The site on this bacterial YCII-related domain-containing protein posed a problem of mixed chemistry. It was largely helical, with alanine, valine and proline side chains offering only modest nonpolar surface, alongside charged and amide groups that need either water or a partner. An antibody Fv had to fit the first kind closely while accommodating the second.

Target sequence: MSICIDFFYFMKNDPDKIREVVPAHIAYWKNNNFEKYIGGPFADRSGGLISFEAMGLADATAIIEKDPFIVHGLIAEKWIKEWMPEK

Starting Fv: VH: EVQLVQSGAEVKKPGASVKVSCKASGYTFTLHIIHWVRQAPGQGLEWIGGILPYIGTAKYRQKFQGRVTMTADTSTSTVYMELSSLRSEDTAVYYCAREDYIYEGDYLFLTIAVWGQGTLVTVSS VL: DVQVTQSPSSLSASVGDRVTITCRSSQSVKNSKGYNVLSWYLHKPGKAPQLLIYEASRRFSGVPDRFSGSGSGTDFTLTISSLQPEDFATYYCMQIEYEPITFGQGTKVEIK

Folding the sequences together gives this model.
């Protein structure tokens, strides 16, 4: 049974490195066909939100830790939470 | 100065495999998808698949699924495409090509601009 | 798969002619931000494809201004305002919004 995960993050102040790594970040999430993926930057570009389904929090964390932003040390703060949306 | 340099021409028999290399230089190898595209004689361009070297994750066009494997060696900045169970219709020029990202302000336009020189693979009995 | 169809398959032209090539996709290649993820290439035998236009209408660096692109959604046009000797080649459009990446079947521009 899968769960809905929200990955909410803020970037470090390193705009040149961020621009270099953004394409790989986009490619990582695009090419892995994560279930119910939706993601993008905040309007002010200070960070972003990625939502997707995973087989549990440990599975989701392993997926998120491979994000090029994280591997290149570009995230200042992040939260990984199971989200249970209501209507 | 971004360059992709491919291995030389290959002649193979039906049923064999071929492994074509694509050596990248002039950019951060791990941050760009490398695509493979082929052109058979008298035909148009056909996408085979692509690999993100950072993770080694590859995606293949369905018709090649099960016959193609793409790998990356980050220590040599080289991508490989291996095509197995070769048939005569696999005779083609095979290109590697880098996915390119063109910034205009904060927006990222996606295209393919940098290509290898091509590798002719001939499959004949 | 998103099919991409070019017209015409071939044409004959003289140096100085205005040439128009069309590309139609089976579904919109506009991404979620409203941008058209379609490129145009020039391809000569024995050479790698050369990018001319990206995002439907943006000229790639170093491409002469006689090349222009237009269109949106499903219908796209490449125009060569005054054909030069080096422009005799096969032209391809390509969409990269959807997997698999697909190319048009090509338009061969031949000397008359």
């Amino acid at each position: 049974m899968s769960i809905c995960i929200d990955f909410f993050y803020f970037m470090k102040n390193d705009p040149d490195k961020i621009r270099e790594v953004v394409p790989a970040h986009i490619a990582y999430w695009k090419n892995n066909n994560f279930e119910k993926y939706i993601g993008g930057p905040f309007a002010d570009r200070s960070g972003g939100l990625i939502s997707f389904e995973a087989m549990g929090l440990a599975d989701a964390t392993a997926i998120i830790e491979k994000d090029p932003f994280i591997v290149h040390g570009l995230i200042a703060e992040k939260w990984i939470k199971e989200w249970m949306p209501e209507k | 100065e971004v360059q992709l340099v491919q291995s030389g021409a290959e002649v193979k028999k039906p049923g064999a495999s071929v492994k074509v290399s694509c050596k990248a230089s002039g950019y951060t190898f791990t941050l760009h998808i490398i695509h493979w595209v082929r052109q058979a004689p008298g035909q148009g361009l056909e996408w085979i698949g692509g690999i993100l070297p950072y993770i080694g994750t590859a995606k293949y066009r369905q018709k090649f699924q099960g016959r193609v494997t793409m790998t990356a060696d980050t220590s040599t900045s080289t991508v490989y495409m291996e095509l197995s169970s070769l048939r005569s219709e696999d005779t083609a020029v095979y290109y590697c090509a880098r996915e390119d990202y063109i910034y205009e302000g904060d927006y990222l336009f996606l295209t393919i601009a940098v290509w290898g020189q091509g590798t002719l693979v001939t499959v004949s009995s | 798969d998103v099919q991409v169809t070019q017209s015409p398959s071939s044409l004959s032209a003289s140096v100085g002619d205005r040439v128009t090539i069309t590309c139609r996709s089976s579904q919109s290649v506009k991404n979620s931000k409203g941008y058209n993820v379609l490129s145009w290439y020039l391809h000569k035998p024995g050479k790698a494809p050369q990018l001319l236009i990206y995002e439907a209408s943006r000229r790639f660096s170093g491409v002469p201004d006689r090349f222009s692109g237009s269109g949106s959604g499903t219908d796209f046009t490449l125009t060569i305002s005054s054909l030069q000797p080096e422009d005799f080649a096969t032209y391809y459009c390509m969409q990269i919004e959807y997997e698999p990446i697909t190319f048009g079947q090509g338009t061969k521009v031949e000397i008359k």

Every structure and binding outcome here was computed, and none was measured. Residues are numbered sequentially along each chain, not by an antibody scheme. The starting Fv served as the first running best.

## Heavy-chain Y103H+D106F

In CDR-H3, Y103 lay against target R19 and hydrogen-bonded to its backbone, while D106 only grazed target R19 and R45. Given Y103H+D106F, the variant was expected to fall short of the running best in binding the target. It could not be placed reliably, so there were no new contacts to read. Losing the tyrosine or removing an acid near arginines might each have hurt, but their effects could not be separated.

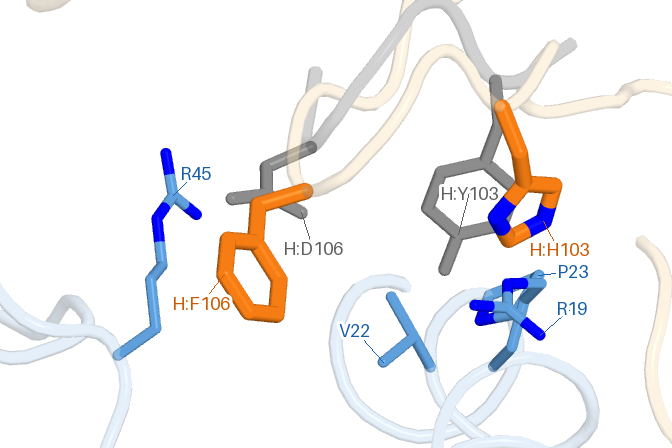
Heavy-chain Y103H+D106F near target R19, V22, P23 and R45, with old side chains gray, new ones orange and target residues blue. Only one of the repeated predictions is pictured each time, with dashes for its possible hydrogen bonds; the text goes by what most predictions agree on, which may be fewer bonds.

## Heavy-chain Y101M

Y101, also in CDR-H3, rested on target P23. In the Y101M variant, the predicted interaction with the target was weakened. No dependable bound arrangement emerged. Aromatic faces stack well on proline rings, and a flexible methionine was probably a poor substitute for that flat surface.

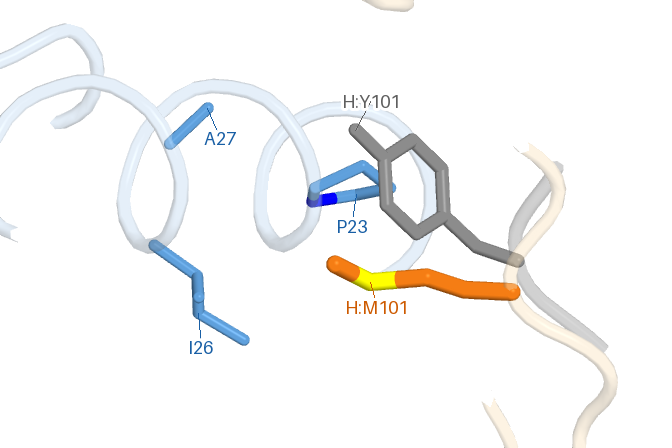
Heavy-chain Y101M beside target P23, I26 and A27.

## Heavy-chain L108H

L108 in CDR-H3 brushed target V22 and I26. The computed binding call for L108H was a loss. The model left the complex unresolved, but a polar imidazole plausibly suited these aliphatic neighbours less well than leucine, however light the original contact.

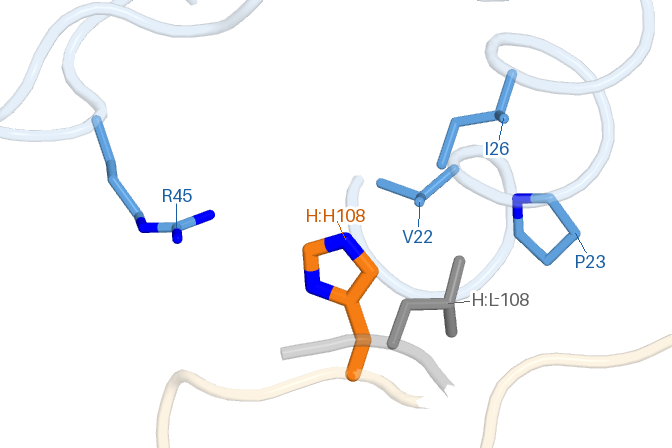
Heavy-chain L108H with target V22, P23, I26 and R45.

## Heavy-chain G105Q

G105 in CDR-H3 used its backbone to hydrogen-bond to target R19. One would have expected the G105Q variant to bind more weakly than the running best. Its position on the target was uncertain. Glycine allows backbone angles that other residues resist, so adding a side chain may have distorted the loop that presented this bond.

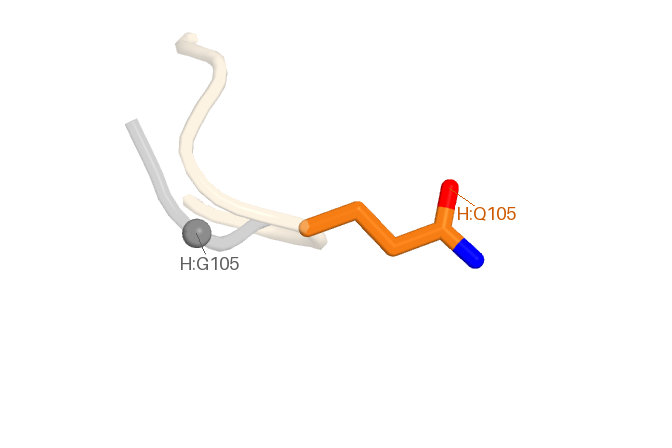
Heavy-chain G105Q laid onto the earlier design's pose, with no target residue near enough to draw.

## Heavy-chain Y101L+G105S

This pair replaced both the ring on target P23 and the glycine bonded to target R19. Given Y101L+G105S, the variant was expected to bind less well than the running best. It yielded no trustworthy contacts. Either replacement could have been responsible, since each position had already proved sensitive by itself.

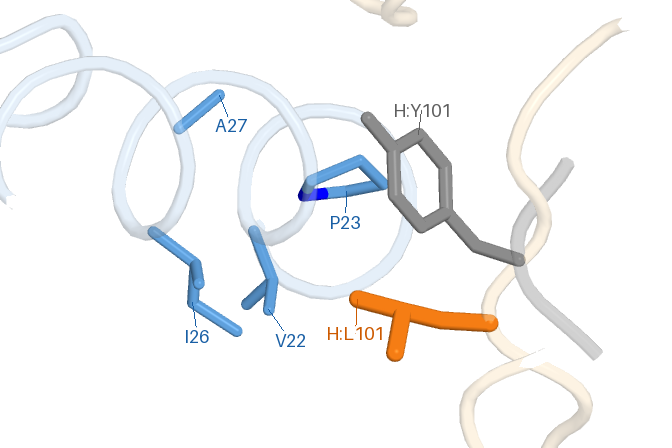
Heavy-chain Y101L with target V22, P23, I26 and A27.

## Heavy-chain Y54S+L108T

Y54 in CDR-H2 covered target P68 and V71, and L108 sat at the edge of target V22 and I26. In the Y54S+L108T variant, the modelled interaction was weakened. The Fv had no convincing placement. Both replacements traded nonpolar surface for a smaller hydroxyl-bearing side chain, which likely cost packing, although neither was tested alone.

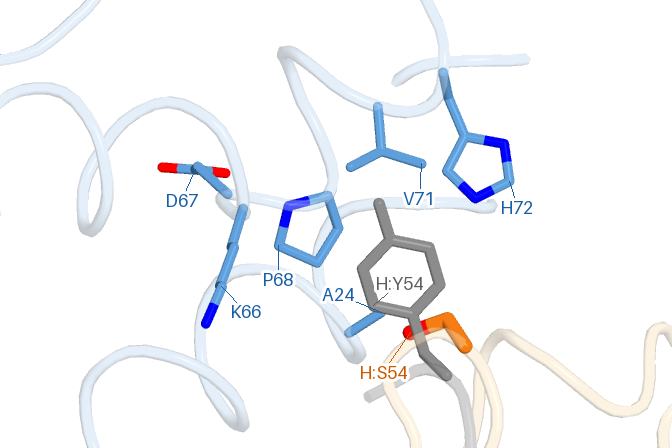
Heavy-chain Y54S among target A24, K66, D67, P68, V71 and H72.

## Heavy-chain Y101W

Here the tyrosine on target P23 became a larger aromatic. The predicted binding call for Y101W was essentially no change. Tryptophan kept the P23 contact and also reached target I26. Set beside methionine, this suggested that an aromatic face mattered and extra area added little. The running best kept its tyrosine.

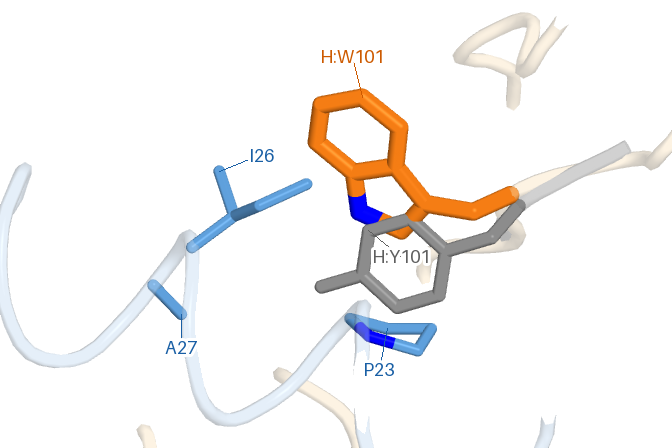
Heavy-chain Y101W beside target P23, I26 and A27.

## Heavy-chain G105L

Leucine took the place of the glycine whose backbone bonded to target R19. One would have expected the G105L variant to hold the target more weakly than the running best. The bound geometry could not be assigned with confidence. With polar glutamine and nonpolar leucine both unfavourable, the likely issue was loop shape or room for a side chain.

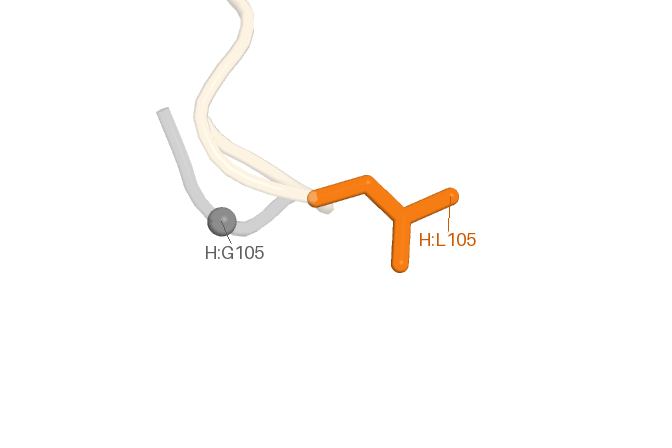
Heavy-chain G105L, with no target residue close enough to be shown.

## Heavy-chain I55D + light-chain E97L

I55 in CDR-H2 leaned on target Y28, and E97 in CDR-L3 made only glancing contact with target K30. Given I55D+E97L, the variant was expected to surpass the running best in binding, and both replacements were carried forward. Heavy-chain D55 hydrogen-bonded to target N32, while light-chain L97 had no persistent target contact. A carboxylate is a good acceptor for an asparagine amide, which offered one explanation, but neither replacement could be credited separately.

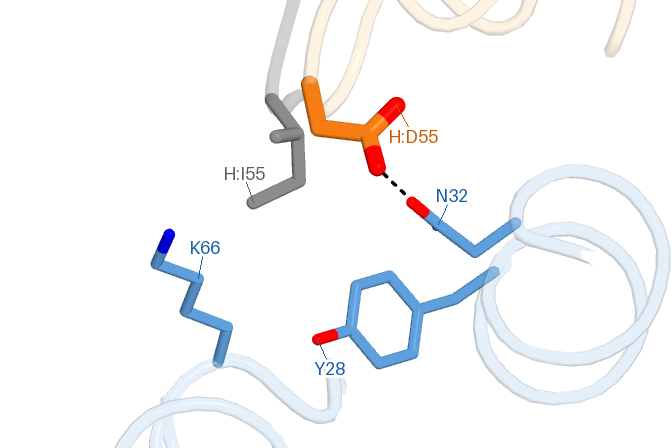
Heavy-chain I55D near target Y28, N32 and K66.

## Heavy-chain Y103W

In the new running best, Y103 still lay along target R19 and bonded to its backbone. In the Y103W variant, the predicted interaction was weakened. Tryptophan touched target R19 and V22, but the hydrogen bond was gone. The added nonpolar contact apparently did not repay the lost bond or the cost of fitting a bigger ring.

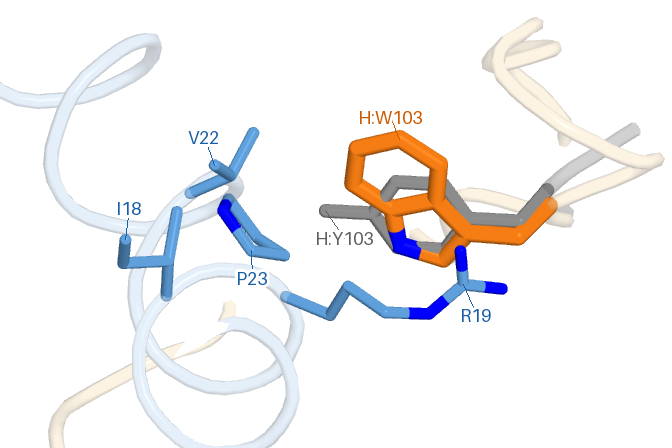
Heavy-chain Y103W with target I18, R19, V22 and P23.

## Heavy-chain L31H

L31 in CDR-H1 nestled among target E20, V21 and A24, with a backbone-to-backbone hydrogen bond to A24. The computed binding call for L31H was a large loss. No reliable complex remained to inspect. A flat, polar histidine probably could not reproduce the fit of a branched aliphatic side chain against this helix.

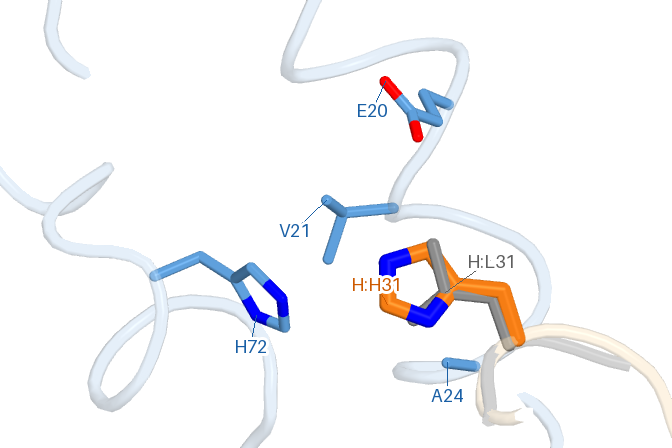
Heavy-chain L31H laid onto the earlier design's pose, with target E20, V21, A24 and H72.

## Heavy-chain Y101N

The tyrosine over target P23 was exchanged for a small amide. Given Y101N, the variant was expected to fall far short of the running best in binding. Its docking was too uncertain to interpret. Asparagine offered neither a ring nor much nonpolar surface, consistent with an aromatic preference that tyrosine and tryptophan both satisfied.

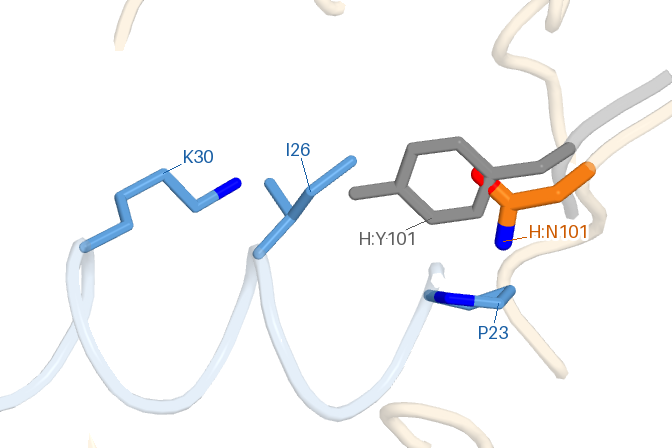
Heavy-chain Y101N near target P23, I26 and K30.

## Heavy-chain Y107N

Y107 in CDR-H3 only skimmed target R45. In the Y107N variant, the predicted interaction was greatly strengthened, and this became the running best. Asparagine made no lasting contact with the target, so the contacts did not explain the gain. Removing a bulky ring may have let the loop settle better, but that was conjecture.

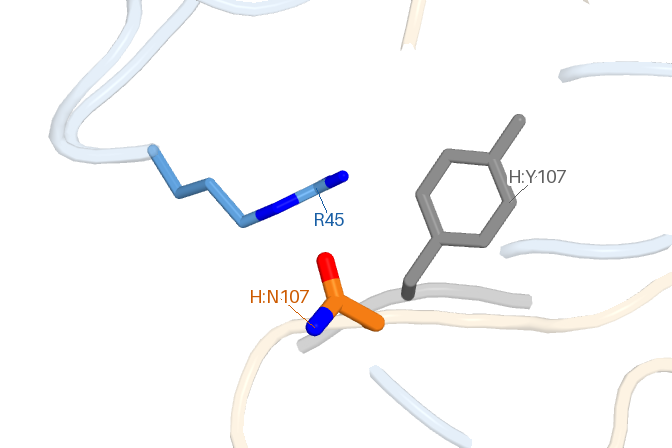
Heavy-chain Y107N beside target R45.

## Heavy-chain L52F

L52 in CDR-H2 now sat against target A27 and Y28. One would have expected the L52F variant to bind more tightly than the running best, and it was carried forward. Phenylalanine kept those neighbours and extended to target A24, while heavy-chain D106 came to rest on target R45. Hydrogen bonds were lost between heavy-chain D55 and target N32, and between heavy-chain K59 and the backbone of target K30. Alanines leave room for a ring to lie close to a helix, and the better packing seemingly outweighed those bonds.

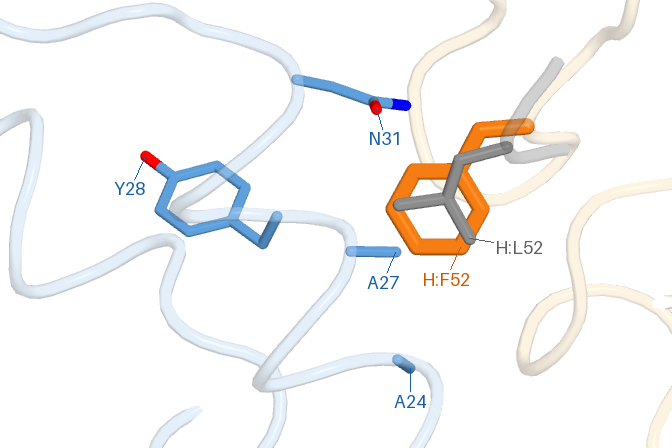
Heavy-chain L52F with target A24, A27, Y28 and N31.

## Heavy-chain L31Y

By now L31 touched target H72 as well as E20, V21 and A24, and retained its backbone bond to A24. Given L31Y, the variant was expected to bind far less well than the running best. Tyrosine kept the same partners and the same bond, so these did not account for the drop. As with histidine, a rigid, more polar side chain may have fitted poorly where leucine sat comfortably.

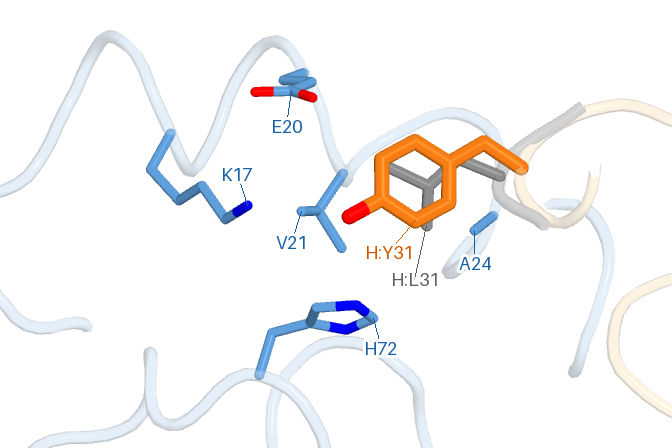
Heavy-chain L31Y among target K17, E20, V21, A24 and H72.

## Heavy-chain L31H+Y103W

L31 contacted target E20, V21, A24 and H72, while Y103 lay on target R19, now without its earlier hydrogen bond. In the L31H+Y103W variant, the modelled interaction was greatly weakened. Histidine retained only the contact and backbone bond with A24, and tryptophan touched target R19 and V22. The Fv shifted, and heavy-chain D106 no longer rested against target R45. Each replacement had been unfavourable alone, and both probably contributed here.

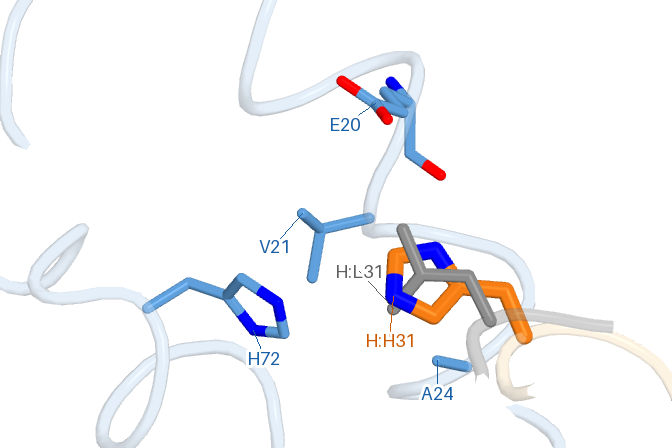
Heavy-chain L31H with target E20, V21, A24 and H72.

## The overall best and the target's preferences

The best design carried heavy-chain L52F+I55D+Y107N and light-chain E97L. It was predicted to bind far better than the start, with a confidently modelled interface.

Final Fv: VH: EVQLVQSGAEVKKPGASVKVSCKASGYTFTLHIIHWVRQAPGQGLEWIGGIFPYDGTAKYRQKFQGRVTMTADTSTSTVYMELSSLRSEDTAVYYCAREDYIYEGDNLFLTIAVWGQGTLVTVSS VL: DVQVTQSPSSLSASVGDRVTITCRSSQSVKNSKGYNVLSWYLHKPGKAPQLLIYEASRRFSGVPDRFSGSGSGTDFTLTISSLQPEDFATYYCMQILYEPITFGQGTKVEIK

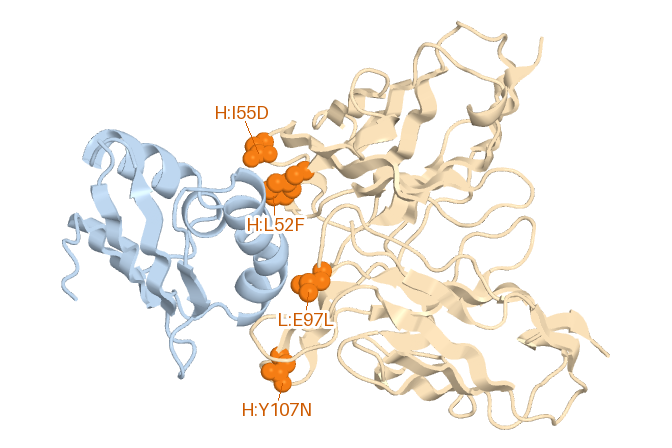
The whole final complex, with the target pale blue, the binder pale orange and side chains that differ from the start as orange spheres.

The predictions favored an interface carried by the heavy chain, with side chains matched to the target's small nonpolar residues. That meant leucine at heavy-chain 31 against target E20, V21, A24 and H72, phenylalanine at 52 across target A24, A27 and Y28, and tyrosine or tryptophan at 101 over target P23. Elsewhere in CDR-H3 they favored tyrosine at 103 beside target R19, glycine at 105, asparagine over tyrosine at 107, and leucine at 108 against target V22.

Other positions had less direct support. Heavy-chain T28 bonded to target E20 but was never varied. Heavy-chain Y54, against target Y28 and P68, and D106, against target R45, were changed only alongside other replacements. Heavy-chain D55 and light-chain L97 were favored only as a pair.

The predictions argued against rings at heavy-chain 31, nonaromatic residues at 101, tryptophan at 103, side chains at 105 and histidine at 108. Extra bulk helped over the target's alanines, but reaching more residues did not by itself improve predicted binding.